Target, an 8-oxo-dGTP diphosphatase from Ignavibacteriota: MFGAGIILLNKENQILLLLRDDKTDIPFPNMWDIPGGKVEQNEDPESTVRREMMEELGIDDLGDLDLFKIHKSENLSDYIFWKRIDLNPYEIELKEGQKIEYFDLSRIRSTKLAFNYNTVLEEFFLMLSENE

Starting minibinder, 71 residues: MSILEEVERFLRENAKDPEDAEEMIEFVETVPGIVDVERIQGFARPLMGGLDPESQKRFLELLEELAKEQQ

Backbone model:
């Protein structure tokens, strides 16, 4: 199964995460996650991210995206994109999930994320520090 | 034999292990040539580690053929 998600990095090097709904019929309920979703039939991973950003956050003006890596968990291979963009959580009408918040690296290290995204995000911050 | 069947056979015969082959086959079955060839090949490149360089080149050529068939 393929998924696609996005690391939304602000100018303070914080990442916007989404708290998953607390439902018993979804994987990783009530856990923090990156925005994204399943790649649908006849859809490419970048188009998936753009569709999910509109569906979850109502955002359609992301511009160009960069691919960071593919993250593999059990039955899921996720294309992980990233973009440096300053979004204001208070101006976003959240359409799916419980809430959105910015996390810095310290908070990511102390919070168990959905799909073991902790590993991906720690790798991402390492890549950022090497490109300074 | 269809182009899709040729791609799937090629992947099973040339990938280093069956899990790599099945992942690339799932990609081909999910992300068909509706998009332009360069985008399909770009999204395929991170999955090709289970193919040697010559097989990677052939896989990209087969993706181009598949995309043209679907236009």
């Amino acid at each position: 199964m393929f998924g696609a998600g996005i690391i939304l990095l602000n100018k303070e090097n914080q990442i916007l995460l989404l708290l998953r709904d607390d439902k018993t019929d979804i994987p990783f309920p009530n856990m923090w996650d990156i925005p994204g979703g399943k790649v649908e039939q006849n859809e490419d991973p970048e188009s998936t991210v753009r569709r999910e950003m509109m569906e979850e956050l109502g955002i359609d003006d992301l511009g160009d995206l960069d691919l960071f890596k593919i993250h593999k968990s059990e039955n899921l291979s996720d294309y992980i994109f990233w973009k440096r963009i300053d979004l204001n959580p208070y101006e976003i009408e959240l359409k799916e999930g419980q809430k959105i918040e910015y996390f810095d690296l310290s908070r990511i290290r102390s919070t168990k994320l959905a799909f073991n995204y902790n590993t991906v995000l720690e790798e991402f911050f390492l890549m950022l520090s090497e490109n300074e | 034999m269809s182009i899709l069947e040729e791609v799937e056979r090629f992947l099973r015969e040339n990938a280093k292990d069956p899990e790599d082959a099945e992942e690339m086959i799932e990609f081909v079955e999910t992300v068909p040539g509706i998009v332009d060839v360069e985008r399909i090949q770009g999204f395929a490149r991170p999955l090709m580690g289970g193919l040697d360089p010559e097989s990677q080149k052939r896989f990209l050529e087969l993706l181009e053929e598949l995309a043209k068939e679907q236009q």

The target site has two parts. Strand residues, including Phe2, Ile70, Tyr79 and Phe81, form a largely hydrophobic surface, accompanied by the polar Lys72 and Ser77. A mostly polar loop, Val39 to Asp44, leads into a helix bearing Pro45 and Glu46. The binder meets this site with helices 2 and 3 and the loop between them.

All structures and effects described here come from computation, and none has been measured experimentally. Each mutant is made from and compared with the reference, the best design so far, which is initially the starting sequence.

## Mutant 1: T30L + D52S

T30L + D52S leaves predicted binding essentially unchanged, and neither mutation is kept. In helix 2, Leu30 retains the backbone hydrogen bond that Thr30 makes with target Asn42 and adds packing against target Phe2, Val39 and Gln41. Binder Val31 loses contact with target Asp44, possibly offsetting that gain. Loop position 52 makes no stable contact as either residue.

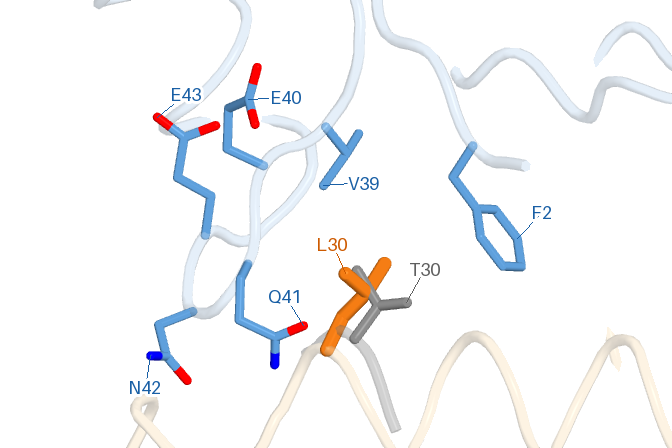
T30L with target Phe2 and Val39 to Glu43; in the close-ups, the old side chain is gray, the new one orange and target residues blue. Dashes in these pictures mark polar contacts in a single prediction; the discussion ignores those that don't recur across predictions.

## Mutant 2: L47E

L47E greatly reduces predicted binding. Leu47 in helix 3 rests against target Phe2 and Ile70, whereas the mutant cannot be placed reliably on the target. The likely cause is the cost of burying a carboxylate against these nonpolar side chains.

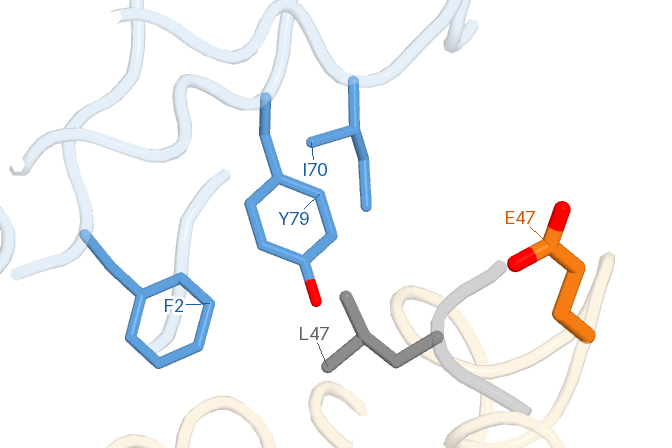
L47E, superimposed on the reference pose, with target Phe2, Ile70 and Tyr79.

## Mutant 3: E26M + L47I

With E26M + L47I, predicted binding is reduced. Met26 in helix 2 lies against target Met1 and Phe2 but lacks the glutamate's hydrogen bond to the Met1 backbone. Ile47, which branches closer to the backbone than leucine, still meets target Phe2 but no longer Ile70. Either loss could be responsible.

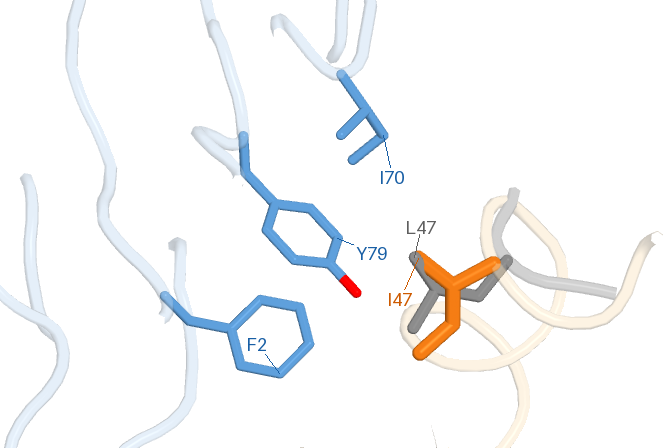
L47I with target Phe2, Ile70 and Tyr79.

## Mutant 4: L47A

L47A reduces predicted binding. In place of leucine's packing against target Phe2 and Ile70, alanine only grazes target Leu67 and Ile70, and the binder sits differently. A methyl group appears too small to fill this space.

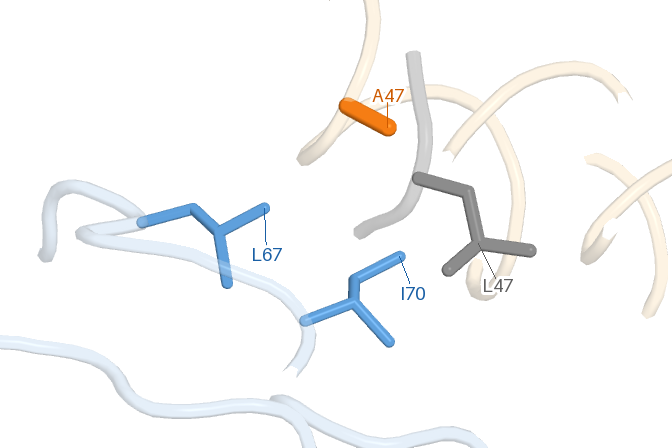
L47A with target Leu67 and Ile70, the reference binder superimposed on the mutant pose.

## Mutant 5: T30F

Predicted binding is reduced by T30F. Phe30 reaches target Val39, and binder Ile34 gains contact with target Asp44, but the backbone hydrogen bonds from binder positions 29 and 30 to target Gln41 and Asn42 disappear. Binder Val31 and Pro32 also lose their packing on this target loop. The bulky ring may prevent the two backbones from approaching closely.

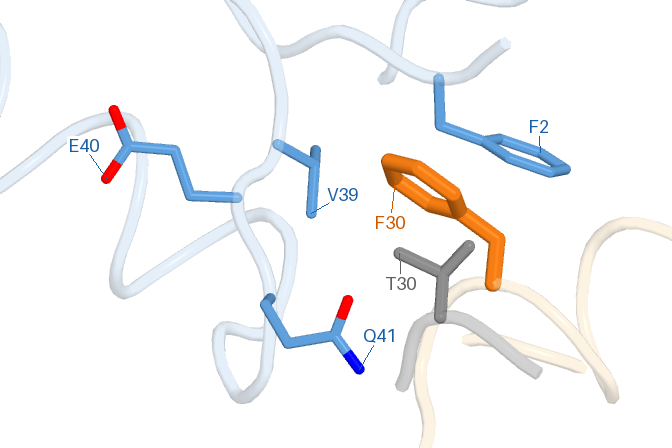
T30F with target Phe2, Val39, Glu40 and Gln41.

## Mutant 6: F43R

F43R sharply reduces predicted binding. Phe43 in helix 3 contacts target Asp44, Pro45, Glu46, Tyr79 and Phe81, and its backbone hydrogen-bonds to Tyr79, so it spans both parts of the site. With arginine, no well-defined complex emerges. Despite the nearby acids, a flexible cation seems a poor substitute for the ring's packing.

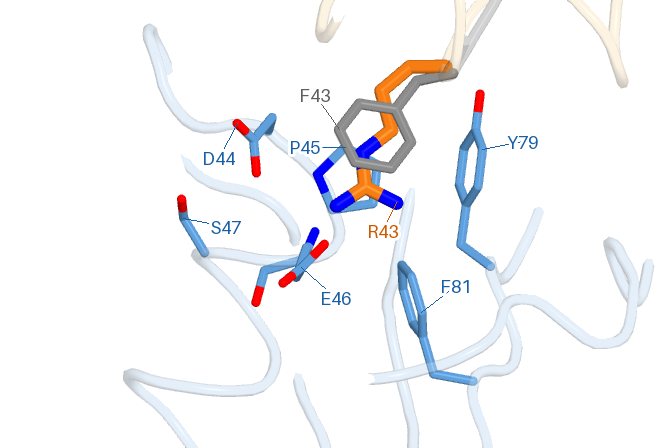
F43R, superimposed on the reference pose, with target Asp44 to Ser47, Tyr79 and Phe81.

## Mutant 7: P32K + L47P

For P32K + L47P, predicted binding is greatly reduced. In the reference, loop residue Pro32 touches target Asn42 and Leu47 covers target Phe2 and Ile70; the mutant's placement is uncertain. Proline at 47 plausibly removes packing and distorts helix 3, although its effect cannot be separated from that of Lys32.

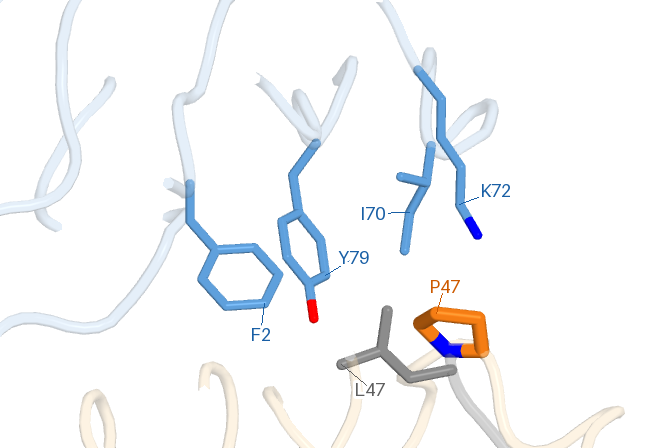
L47P, superimposed on the reference pose, with target Phe2, Ile70, Lys72 and Tyr79.

## Mutant 8: F27I

F27I strongly reduces predicted binding. Phe27 in helix 2 packs against target Phe2, and the isoleucine variant has no dependable binding mode. Hydrophobicity alone thus appears insufficient, and the reach and flat face of the ring probably matter.

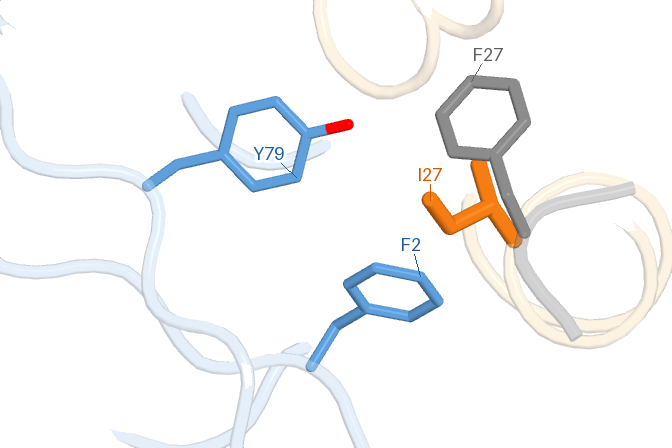
F27I, superimposed on the reference pose, with target Phe2 and Tyr79.

## Mutant 9: E23Q + I34M

E23Q + I34M gives reduced predicted binding. Gln23 in helix 2 preserves the contact with target Phe2 and the hydrogen bond to target Ser77 but, being neutral, loses the salt bridge to target Lys72. In the binder loop, Met34 adds a contact with target Asp44. The missing charge pair is the likelier cause, though neither mutation is tested alone.

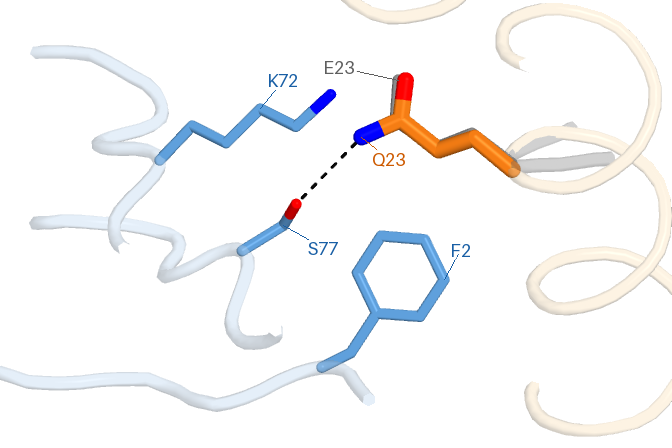
E23Q with target Phe2, Lys72 and Ser77.

## Mutant 10: I34K + R39K

Predicted binding is reduced with I34K + R39K. Arg39 in helix 3 forms salt bridges with target Asp44 and Glu46, whereas Lys39, in an altered pose, merely brushes target Gln41. Position 34 has no persistent contact before or after. Lysine may be less able than the broad guanidinium group to engage both acids, but Lys34 could also contribute.

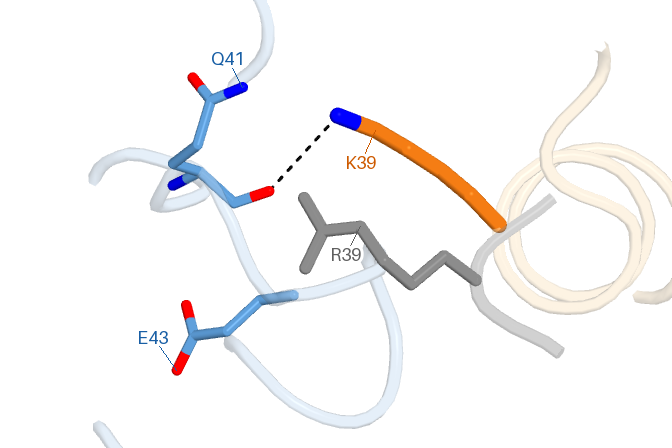
R39K with target Gln41 and Glu43, the reference binder superimposed on the mutant pose.

## Mutant 11: R39L

R39L reduces predicted binding. The salt bridges to target Asp44 and Glu46 give way to packing against target Asn42, Glu43 and Asp44, and the binder shifts. Nonpolar contact apparently cannot replace charge pairing on this acidic stretch.

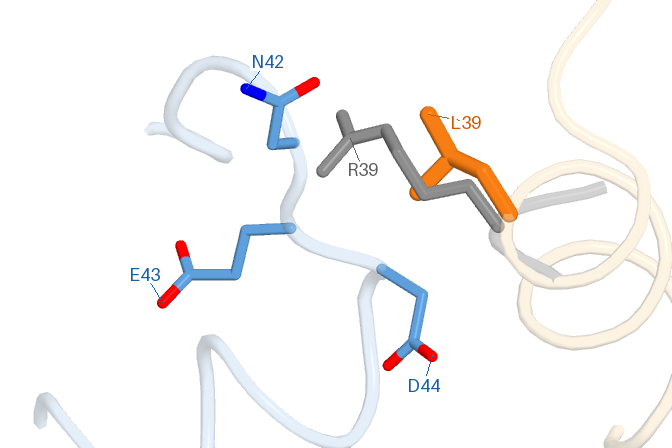
R39L with target Asn42, Glu43 and Asp44, the reference binder superimposed on the mutant pose.

## Mutant 12: T30I + V35P

T30I + V35P improves predicted binding, and this mutant becomes the reference. Like threonine, Ile30 shares a backbone hydrogen bond with target Asn42, while loop position 35 has no stable contact as valine or proline. The contacts therefore do not explain the gain. Isoleucine keeps threonine's β-branching with more nonpolar surface, and proline may stiffen the loop, but neither can be credited individually.

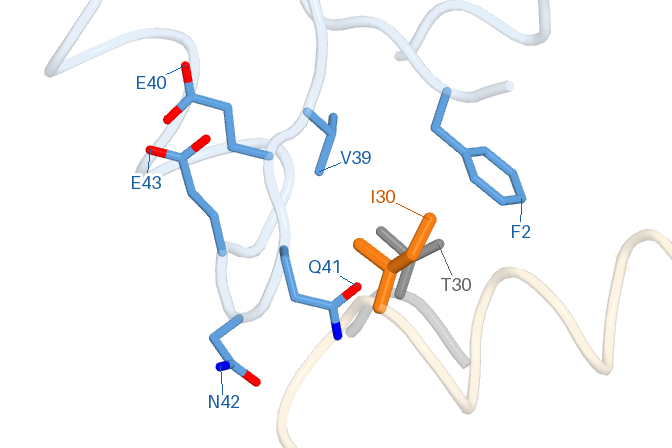
T30I with target Phe2 and Val39 to Glu43.

## Mutant 13: F27Y

With F27Y, predicted binding is reduced relative to the new reference. Tyr27 keeps the contact with target Phe2, and binder Ile30 gains a backbone hydrogen bond to target Gln41. However, binder Val31 parts from target Asp44, and binder Pro32 from target Asn42 and Glu43. Accommodating the hydroxyl may disturb the fit further along the interface.

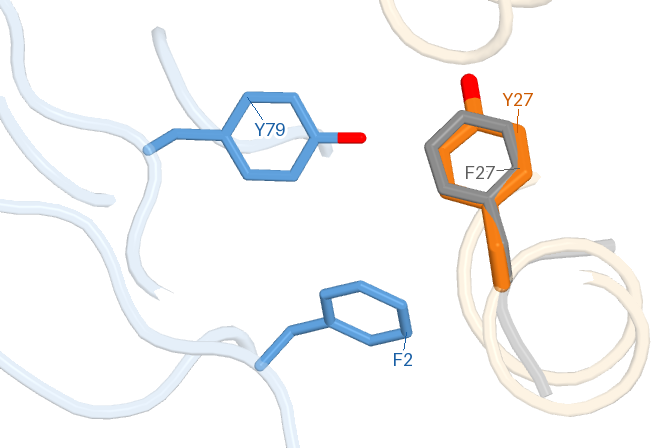
F27Y with target Phe2 and Tyr79.

## Mutant 14: F43R + P46E

F43R + P46E greatly reduces predicted binding. These helix 3 mutations replace both the extensively packed Phe43 ring and Pro46, which rests on target Ile70, and no reliable complex results. F43R alone is similarly damaging in mutant 6, so little can be concluded about Glu46 in the binder.

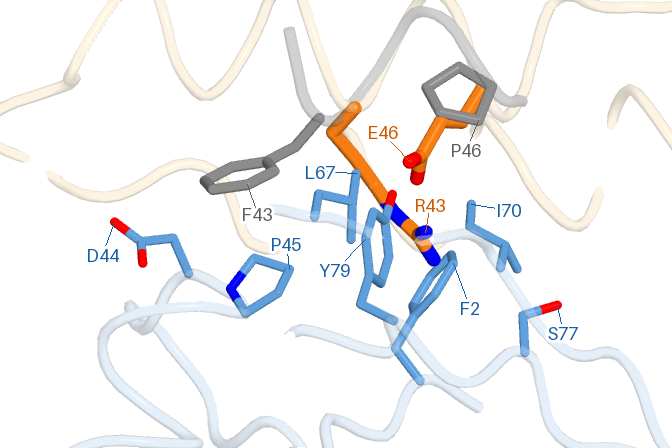
F43R + P46E, superimposed on the reference pose, with target residues including Asp44, Pro45, Ile70 and Tyr79.

## Mutant 15: P32F + L47Q

For P32F + L47Q, predicted binding is severely reduced. Phe32 trades proline's packing on target Asn42 and Glu43 for a glancing contact with target Gln41. Gln47 keeps target Phe2 and hydrogen-bonds to target Tyr79 but loses Ile70. Other contacts rearrange, with binder Ile34 meeting target Asn42 and binder Arg39 no longer packing against target Glu46. The result fits a need for leucine at 47, although Phe32 may share responsibility.

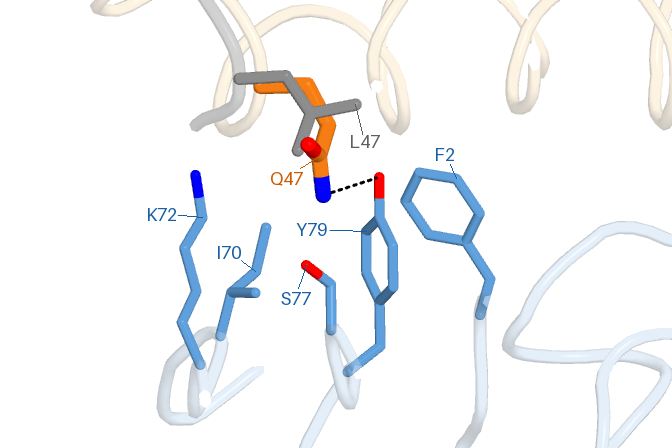
L47Q with target Phe2, Ile70, Lys72, Ser77 and Tyr79.

## Mutant 16: P32S

P32S improves predicted binding and joins T30I + V35P in the reference. Whereas proline packs against target Asn42 and Glu43, serine only skims Gln41 and Asn42, and binder Val31 loses target Asp44. The gains lie in helix 2: Glu26 packs against target Met1, while Ile30 reaches target Phe2 and forms a backbone hydrogen bond to target Gln41. A small, more flexible loop residue may let the helix settle closer.

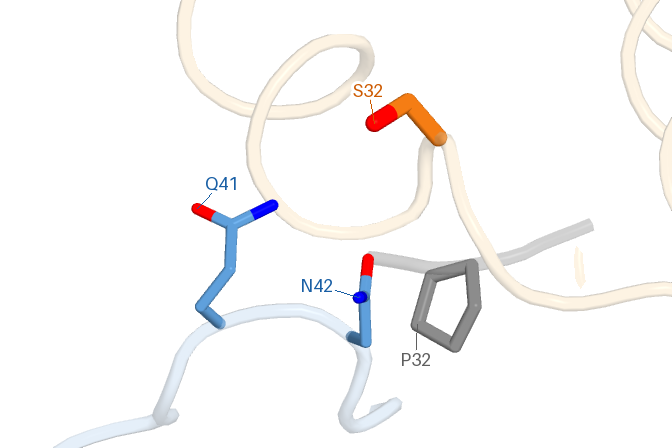
P32S with target Gln41 and Asn42, the preceding binder superimposed on the mutant pose.

## Mutant 17: I30S

I30S greatly reduces predicted binding and is not kept. Ser30 retains the backbone hydrogen bond with target Asn42 but loses both the bond to target Gln41 and the packing against target Phe2. In this background, the isoleucine side chain appears to help hold helix 2 against the target.

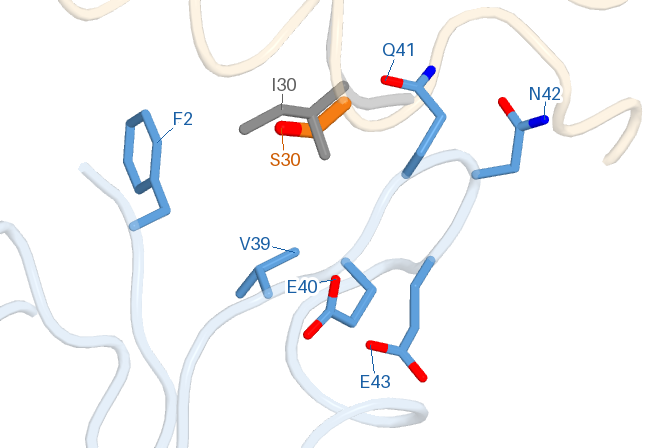
I30S with target Phe2 and Val39 to Glu43.

## Final design and target preferences

The best design is mutant 16, carrying T30I + P32S + V35P: MSILEEVERFLRENAKDPEDAEEMIEFVEIVSGIPDVERIQGFARPLMGGLDPESQKRFLELLEELAKEQQ

Its predicted binding is greatly improved over the start, and its interface is modelled with confidence. In its loop, the Gly33 backbone hydrogen-bonds to target Asn42, and Ile34 lies against target Asn42, Glu43 and Asp44.

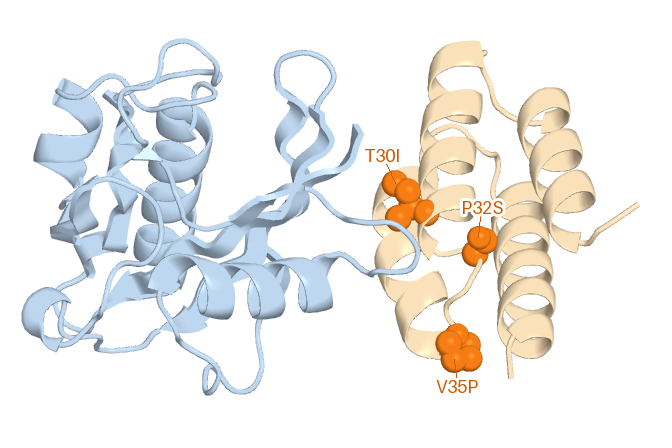
The final complex, with the target pale blue, the binder pale orange and the side chains of T30I + P32S + V35P as orange spheres.

The predictions favor a binder with closely fitted hydrophobic side chains: Phe27 against target Phe2, Leu47 across target Phe2 and Ile70, and Phe43 against target Pro45, Tyr79 and Phe81. Around these they favor complementary charges, with Arg39 facing target Asp44 and Glu46 and, less certainly, Glu23 facing target Lys72. Along the target loop they favor backbone hydrogen bonds to Gln41 and Asn42, supported by a medium-sized aliphatic residue, isoleucine, at binder position 30 and a small serine at 32. They disfavor arginine at 43; charged, polar, small or helix-breaking residues at 47; leucine at 39; phenylalanine or serine at 30; and even the seemingly conservative isoleucine or tyrosine at 27.